# Designing a minibinder for a cyanobacterial SRPBCC protein

The target was an SRPBCC family protein from Cyanophyceae, possibly a single domain of a longer chain. The site under study combined a pair of strands, neighboring loops and a helical surface.

Target sequence: MEIFSIEKTLLINAPTNEVFDALTNSNKIVQYYPLEEVISDWQVDSEIICKGNVDGNSFSDYGKIDVLLPNEKFQYTYWSTNHGTERTSQNYVTICYSLSEQDNGTTLTLEQKNIQSEPIYLQMLQVWDFLLSNLKNFVEKNRSSTV

Starting binder, 94 residues: MLERKVGDYKIEIFYKKKDDYIVFLIRVKKEDGEETKIILIFLMRGMPQFKEQKEVIVEKLRNFLKVKFPDIPPEEREEIIKEILEMIEEAYNQ

The two are predicted to dock like this:
Amino acid sequence: MEIFSIEKTLLINAPTNEVFDALTNSNKIVQYYPLEEVISDWQVDSEIICKGNVDGNSFSDYGKIDVLLPNEKFQYTYWSTNHGTERTSQNYVTICYSLSEQDNGTTLTLEQKNIQSEPIYLQMLQVWDFLLSNLKNFVEKNRSSTV
Amino acid sequence: MLERKVGDYKIEIFYKKKDDYIVFLIRVKKEDGEETKIILIFLMRGMPQFKEQKEVIVEKLRNFLKVKFPDIPPEEREEIIKEILEMIEEAYNQ
Repeated sequence: MEIFSIEKTLLINAPTNEVFDALTNSNKIVQYYPLEEVISDWQVDSEIICKGNVDGNSFSDYGKIDVLLPNEKFQYTYWSTNHGTERTSQNYVTICYSLSEQDNGTTLTLEQKNIQSEPIYLQMLQVWDFLLSNLKNFVEKNRSSTV
Repeated sequence: MLERKVGDYKIEIFYKKKDDYIVFLIRVKKEDGEETKIILIFLMRGMPQFKEQKEVIVEKLRNFLKVKFPDIPPEEREEIIKEILEMIEEAYNQ
């Protein structure tokens, strides 16, 4: 069985603390990702439950936080109904956001590992471009003024 | 919501249109049997983007149907996929 990984890097014109908060704040996540609710205690080993609804039909995605280093790294395991797999431990992917401070913002690197299907891999390549663009736009639009 | 039947299978598509994308939830159920859900999030604003992703969507659907309904004849599986694609196009015209 072939295993796939995705890596994407982009520059966000905002401080690392604001990018990190947008990634780890349930109320902000639902503003840029296609989800209605994100439930987590936001601690290492905490569960993440992402809920959505399509025309009255609910779905839930599940994850668990592995790494939560403030302003630096957020890594979690994740299973989504969009993955087209059964919800079993071997079908969880690993998602990691790494942040690096730059002169004019933040370099964000997204990784998704343990993708076990080429069709899912190819779709997620495009999906991540869309999702990361939404994150960038959200953070830059809501960037705090320095006072 | 859109609905079709192919042989012993019922296909339902639910969708929600947003400003920047459309979300599809696709449900395939064998009559008197197991139900499965295939959730496809289309990050598209129109038919050109859907056509660009069509082959990837077909392979995703084929893989899921093979796993969830392993006894389905290949010809019937491909007909279900064809109907799903037509239903997605119909949803864009709504």

The binder laid strands against the target's Val54 and Asn57, and a helix along the target's surface from Pro119 to Gln126. All structures and outcomes here were computed by prediction, with nothing measured. Each design mutated the best binder so far, called the incumbent.

## Lys60Gln

Lys60, on the binder's helix, hydrogen-bonded to the target's Asn82 and Gln123. Compared with the starting binder, Lys60Gln produced equivalent predicted binding.

Glutamine kept a bond to Gln123 and traded Asn82 for packing against the target's Pro119 and Ile120. The exchange seemed roughly even, and the starting binder remained the incumbent.

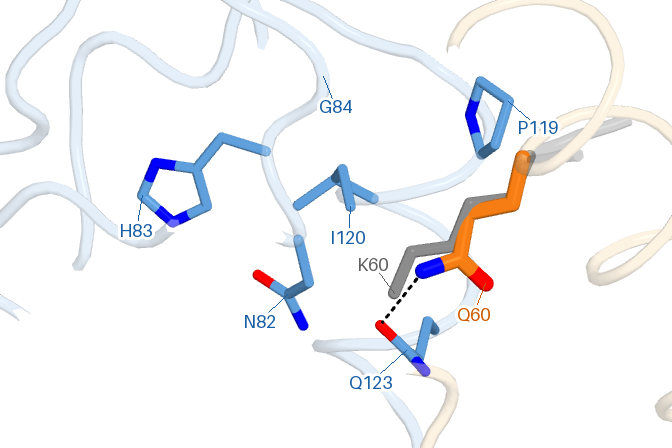
Lys60Gln near the target's Asn82, Pro119, Ile120 and Gln123, with the old side chain gray, the new one orange and target residues blue. The close-ups each come from a single predicted structure, whose polar contacts are dashed; the text goes by what most predictions agree on, which may be fewer bonds.

## Phe14Tyr/Ile41Tyr/Arg45Glu/Val56Ile

Phe14 rested on the target's Asp55 and Asn57, and Val56 on its Pro119, Leu122 and Gln123. Ile41 only grazed the target, and Arg45 had no stable contact. The four mutations were expected to raise affinity, and this design became the incumbent.

Tyr41 now reached the target's Pro34 and Phe130, and Tyr14 added Val54. Ile56 touched only Leu122, while Glu45 stayed free. A large ring at the underused position 41 plausibly helped, though no mutation was tested alone.

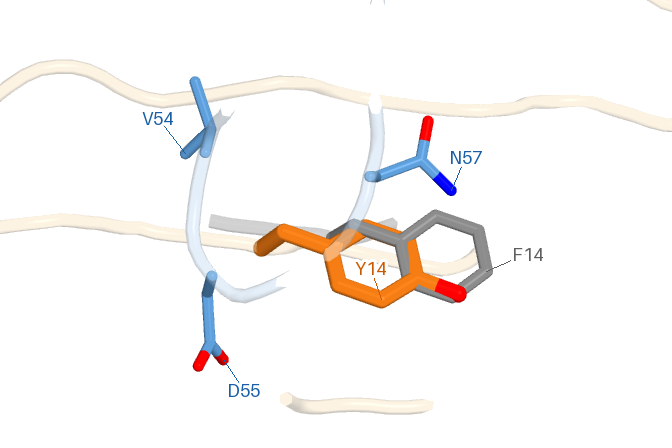
Phe14Tyr beside the target's Val54, Asp55 and Asn57.

## Lys16His/Lys68Gln

Lys16 lay against the target's Val54 and bonded to the backbone of Asn53; Lys68 had no lasting partner. With both mutations in place, modelled binding was weaker than for the incumbent, so they were dropped.

His16 only brushed Val54 and Asp55, and Gln68 remained unengaged. The shorter, stiffer histidine probably could not reproduce lysine's reach.

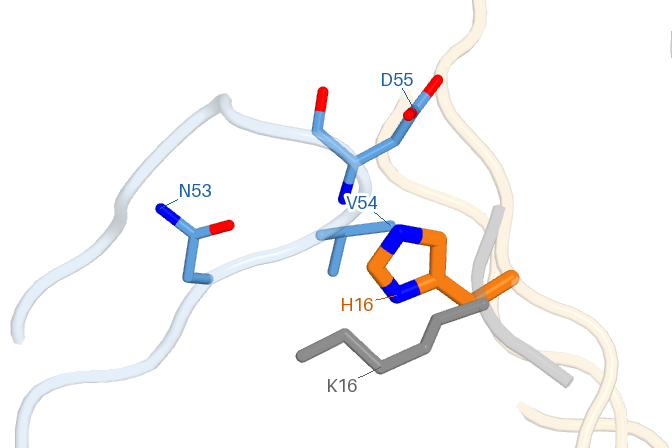
Lys16His with the target's Asn53, Val54 and Asp55.

## Leu43Ile/Val67Phe

Leu43, on a binder strand, leaned on the target's Phe130, while Val67, on the helix, scarcely met its Gly84. The pair produced tighter predicted binding than the incumbent and was carried forward.

Ile43 added the target's Val127, and Phe67 spread across its Gly84, Thr85 and Glu86. Glycine leaves backbone exposed for a flat ring to cover, which may explain part of the gain.

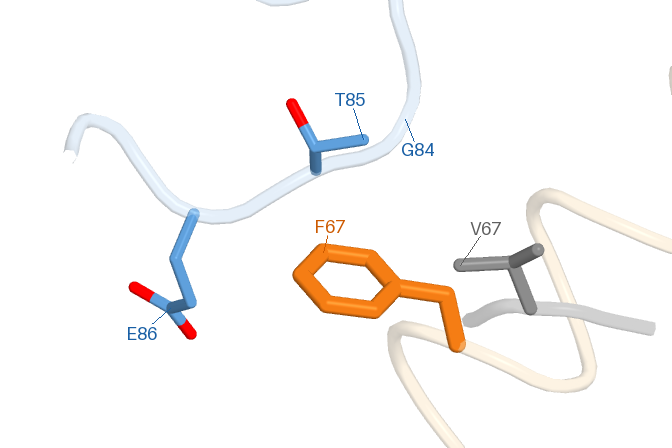
Val67Phe at the target's Gly84, Thr85 and Glu86.

## Arg27Asn/Phe67Asn

Arg27 was in marginal contact with the target's Asn57, and Phe67 covered the Gly84 loop. These mutations were expected to lower affinity, and the incumbent stayed.

Asn27 lost touch with the target. Asn67 bonded to the backbone of Gly84 but gave up the ring's packing, apparently a poor trade, although position 27 may share the cost.

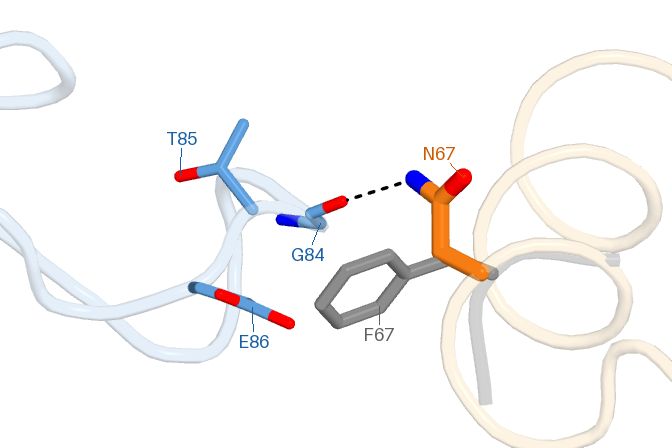
Phe67Asn next to the target's Gly84, Thr85 and Glu86.

## Asp20Asn/Phe64Val

Asp20, in a binder loop, touched the target's Phe130, and Phe64 sat against its Asn82, His83 and Gly84. With the two mutations, computed binding was weaker than for the incumbent, and the design was set aside.

Asn20 bonded to the target's Asn134 instead, Val64 hardly reached the surface, and the binder's Lys60 lost its bond to Asn82. Either mutation could have been responsible.

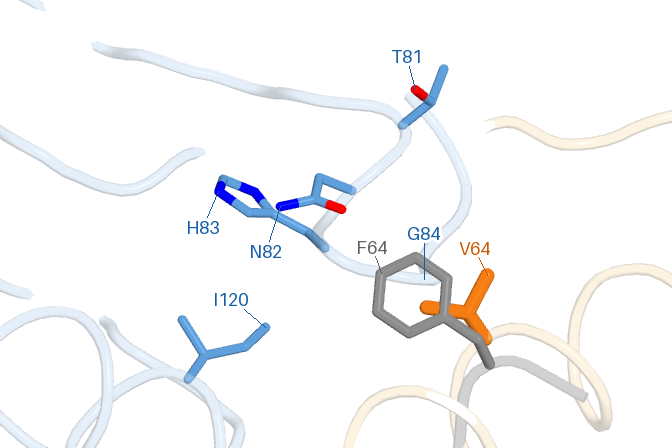
Phe64Val near the target's Asn82, His83 and Gly84.

## Lys60Met/Phe64Val

Lys60 hydrogen-bonded to the target's Asn82 and Gln123, one helical turn from Phe64 and its contacts with Asn82 through Gly84. This combination produced tighter modelled binding and became the incumbent.

Met60 nestled against the target's Pro119, Ile120 and Gln123, and Val64 touched Asn82. Methionine offers lysine's flexibility without a charge to bury, which probably suited this partly nonpolar patch. Since Phe64Val had also appeared in a losing design, its value may depend on the accompanying mutation.

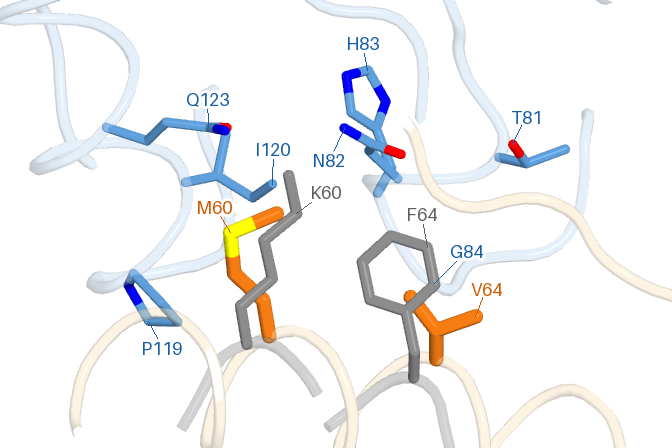
Lys60Met/Phe64Val among the target's Asn82, Gly84, Pro119, Ile120 and Gln123.

## Ile22Thr

Ile22, on a binder strand, had no persistent contact with the target. Ile22Thr was expected to raise affinity and was kept.

Thr22 made no contact either, but its surroundings rearranged. The binder's Arg27 bonded to Asn57, its Leu40 met Asn82 and its Tyr41 met Phe59, while its Lys37 lost bonds and its Leu25 left Phe59. The effect was presumably indirect, perhaps a change in how the sheet settled.

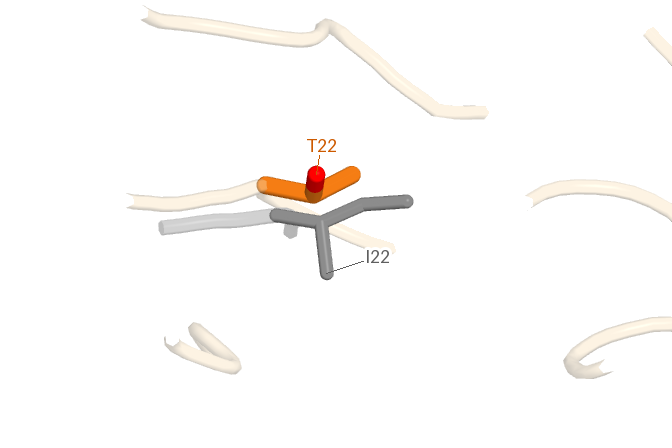
Ile22Thr, with no target residue close enough to draw.

## Tyr15Asn/Gln49Tyr/Asn63Tyr/Val64Gln

Gln49 hydrogen-bonded to the target's Gln126, whereas Tyr15, Asn63 and Val64 only skimmed the surface. With all four mutations, predicted binding was far weaker than for the incumbent, which stayed.

Tyr63 made new contacts around the target's Gly84 and Pro119, and Gln64 bonded to Asn82. However, Tyr49 lost the Gln126 bond and the binder shifted, undoing contacts made by its Arg27, Leu40 and Tyr41. The larger side chains may have gained local contacts at the expense of the overall fit.

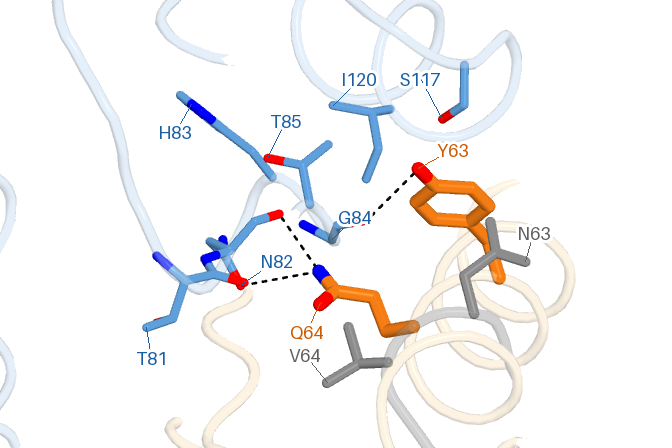
Asn63Tyr/Val64Gln near the target's Asn82, Gly84, Ser117 and Ile120.

## Arg27Glu/Gln53Thr/Met60Asn/Val64Gln

Arg27 and Gln53 bonded to the target's Asn57 and Gln126, respectively. Met60 lay on its Pro119 and Gln123, and Val64 grazed the Asn82 region. The set produced much looser computed binding than the incumbent and was discarded.

Glu27, Thr53 and Asn60 all fell short of firm contact. Gln64 bonded to the target's Asn82 backbone, but this probably could not offset shortening three working side chains.

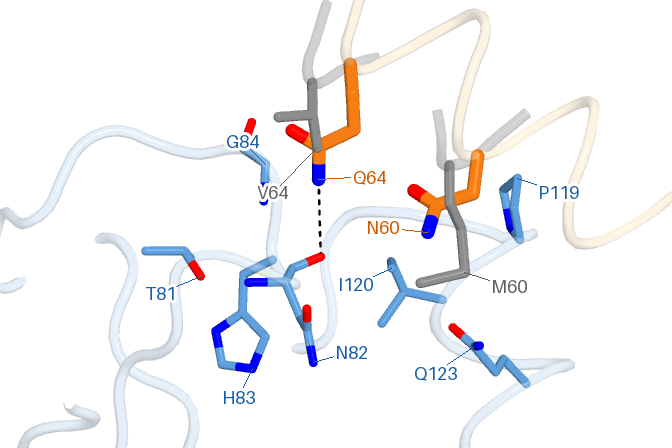
Met60Asn/Val64Gln with the target's Asn82, Pro119, Ile120 and Gln123.

## Leu40Phe/Glu59Gly

Leu40 pressed against the target's Asn82, and Glu59 against its Pro119. The mutations were expected to lower affinity and were not kept.

Phe40 merely brushed the target's Gln123, and Gly59 had no side chain to cover Pro119. Glycine also tends to destabilize helices, a possible additional cost.

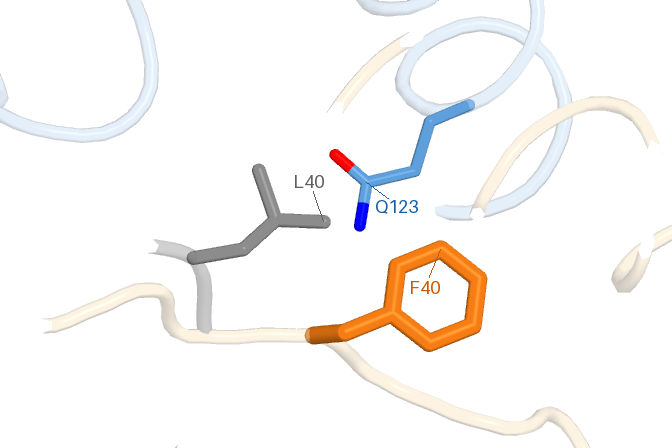
Leu40Phe near the target's Gln123, with the old binder laid onto the new pose.

## Arg27Tyr/Glu45Asp

Arg27 bonded to the target's Asn57, and Glu45 by now touched its Phe130. With both replaced, modelled binding was far weaker than for the incumbent, which held its place.

Tyr27 lay on Asn57 without the bond, and the shorter Asp45 lost contact. The binder's Leu40 also let go of Asn82, and its Tyr41 of Phe59 and Asp61. That wider disturbance may account for the size of the drop.

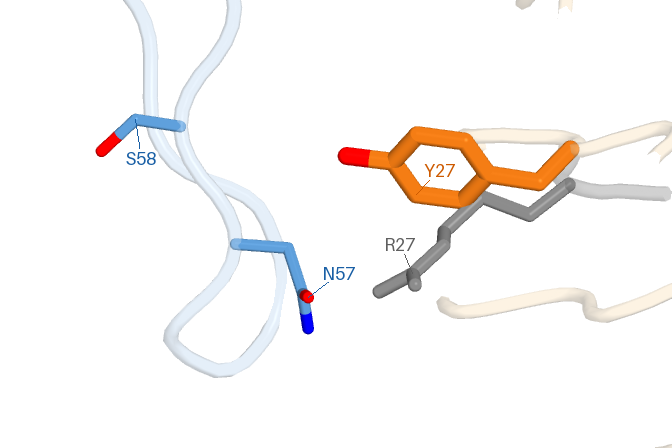
Arg27Tyr beside the target's Asn57 and Ser58.

## Glu52Met/Lys68Asn

Glu52 barely reached the target's Gln126, while Lys68 now bonded to its Thr81. The pair produced equivalent predicted binding, leaving the incumbent unchanged.

Neither replacement held a stable contact. The Thr81 bond therefore looked dispensable, as exposed lysine bonds competing with water often are.

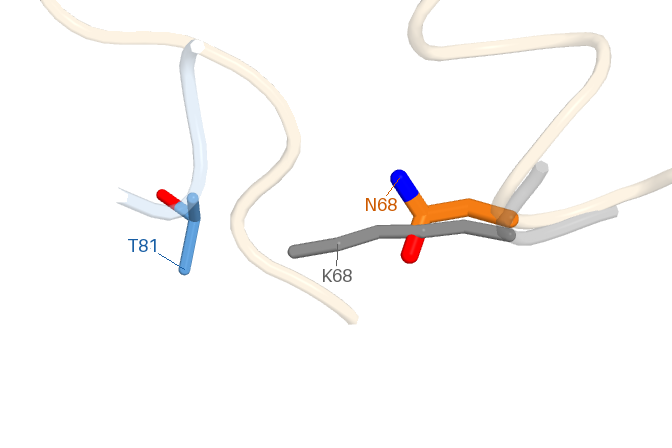
Lys68Asn near the target's Thr81.

## Tyr15Trp

Tyr15 made only glancing contact with the target's Val54 and Asp55. Tyr15Trp was expected to leave affinity intact and was not adopted.

Trp15 was just as marginal, suggesting that the extra ring area found little to cover.

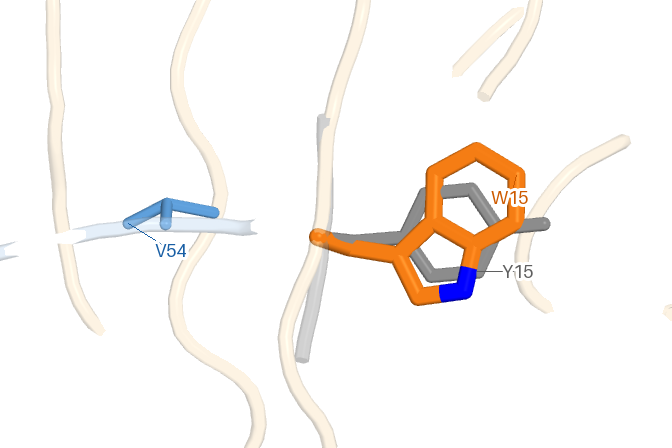
Tyr15Trp near the target's Val54.

## Tyr14Trp/Lys16Val

Tyr14 rested on the target's Asp55 and Asn57, and Lys16 now only grazed its Val54. With these mutations, computed binding was about the same as for the incumbent, which was retained.

Trp14 kept the same partners, and Val16 packed against Val54 and Asp55. This edge seemed tolerant, though the added packing brought no clear benefit.

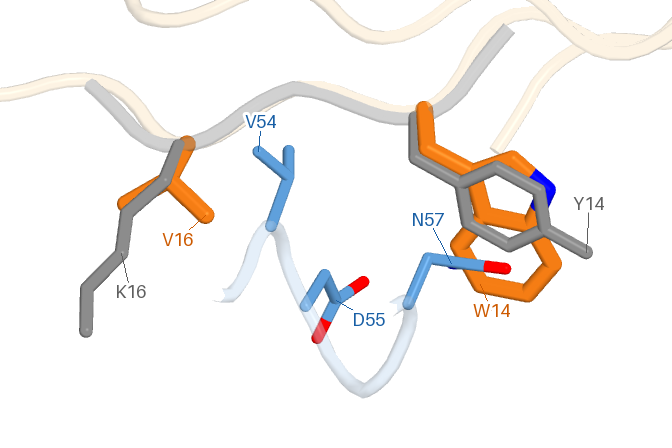
Tyr14Trp/Lys16Val beside the target's Val54, Asp55 and Asn57.

## The final binder

The best design was the one completed by Ile22Thr, which also carried Phe14Tyr, Ile41Tyr, Leu43Ile, Arg45Glu, Val56Ile, Lys60Met, Phe64Val and Val67Phe. Its interface was modelled with confidence, and its predicted binding was far stronger than at the start.

Final sequence: MLERKVGDYKIEIYYKKKDDYTVFLIRVKKEDGEETKIILYFIMEGMPQFKEQKEIIVEMLRNVLKFKFPDIPPEEREEIIKEILEMIEEAYNQ

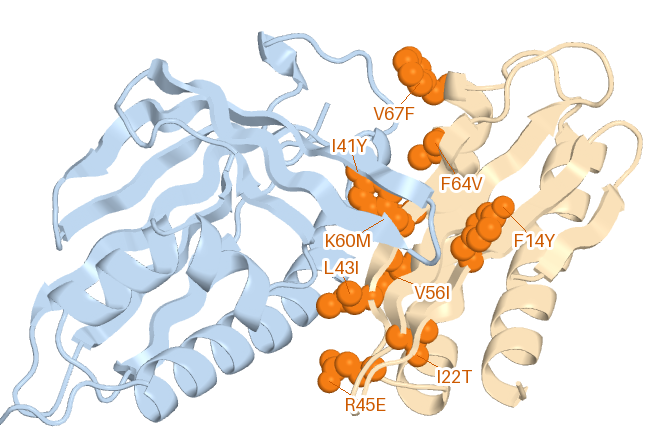
The final complex, with the target pale blue, the binder pale orange and side chains that differ from the start as orange spheres.

## What this target wants from a binder

The predictions favored well-placed aromatic and nonpolar side chains, although most mutations came in groups, leaving individual credit uncertain. The binder's Tyr41 ended up central, packing on the target's Phe59, Asp61, Thr81 and Asn82 and bonding to Asp61, Ser80 and Asn82, with the binder's Leu40 alongside. On the binder's helix, Ile56 and Met60 covered the target's Pro119 and Gln123, and Phe67 covered its Gly84 loop.

The binder's Tyr21 and Ile43 met the target's Pro34 and Phe130, while its Val23 and Leu25 covered Val54. Binder position 14 accepted several aromatic rings. Long polar side chains supplied further hydrogen bonds, from the binder's Arg27 to the target's Asn57 and from its Gln49 and Gln53 to the target's Gln126. Away from the interface, threonine was favored over isoleucine at binder position 22.

The predictions disfavored designs that replaced the binder's Arg27, put asparagine at 60 or 67, glutamine at 64 or glycine at 59, or added contacts while displacing the binder from its established fit.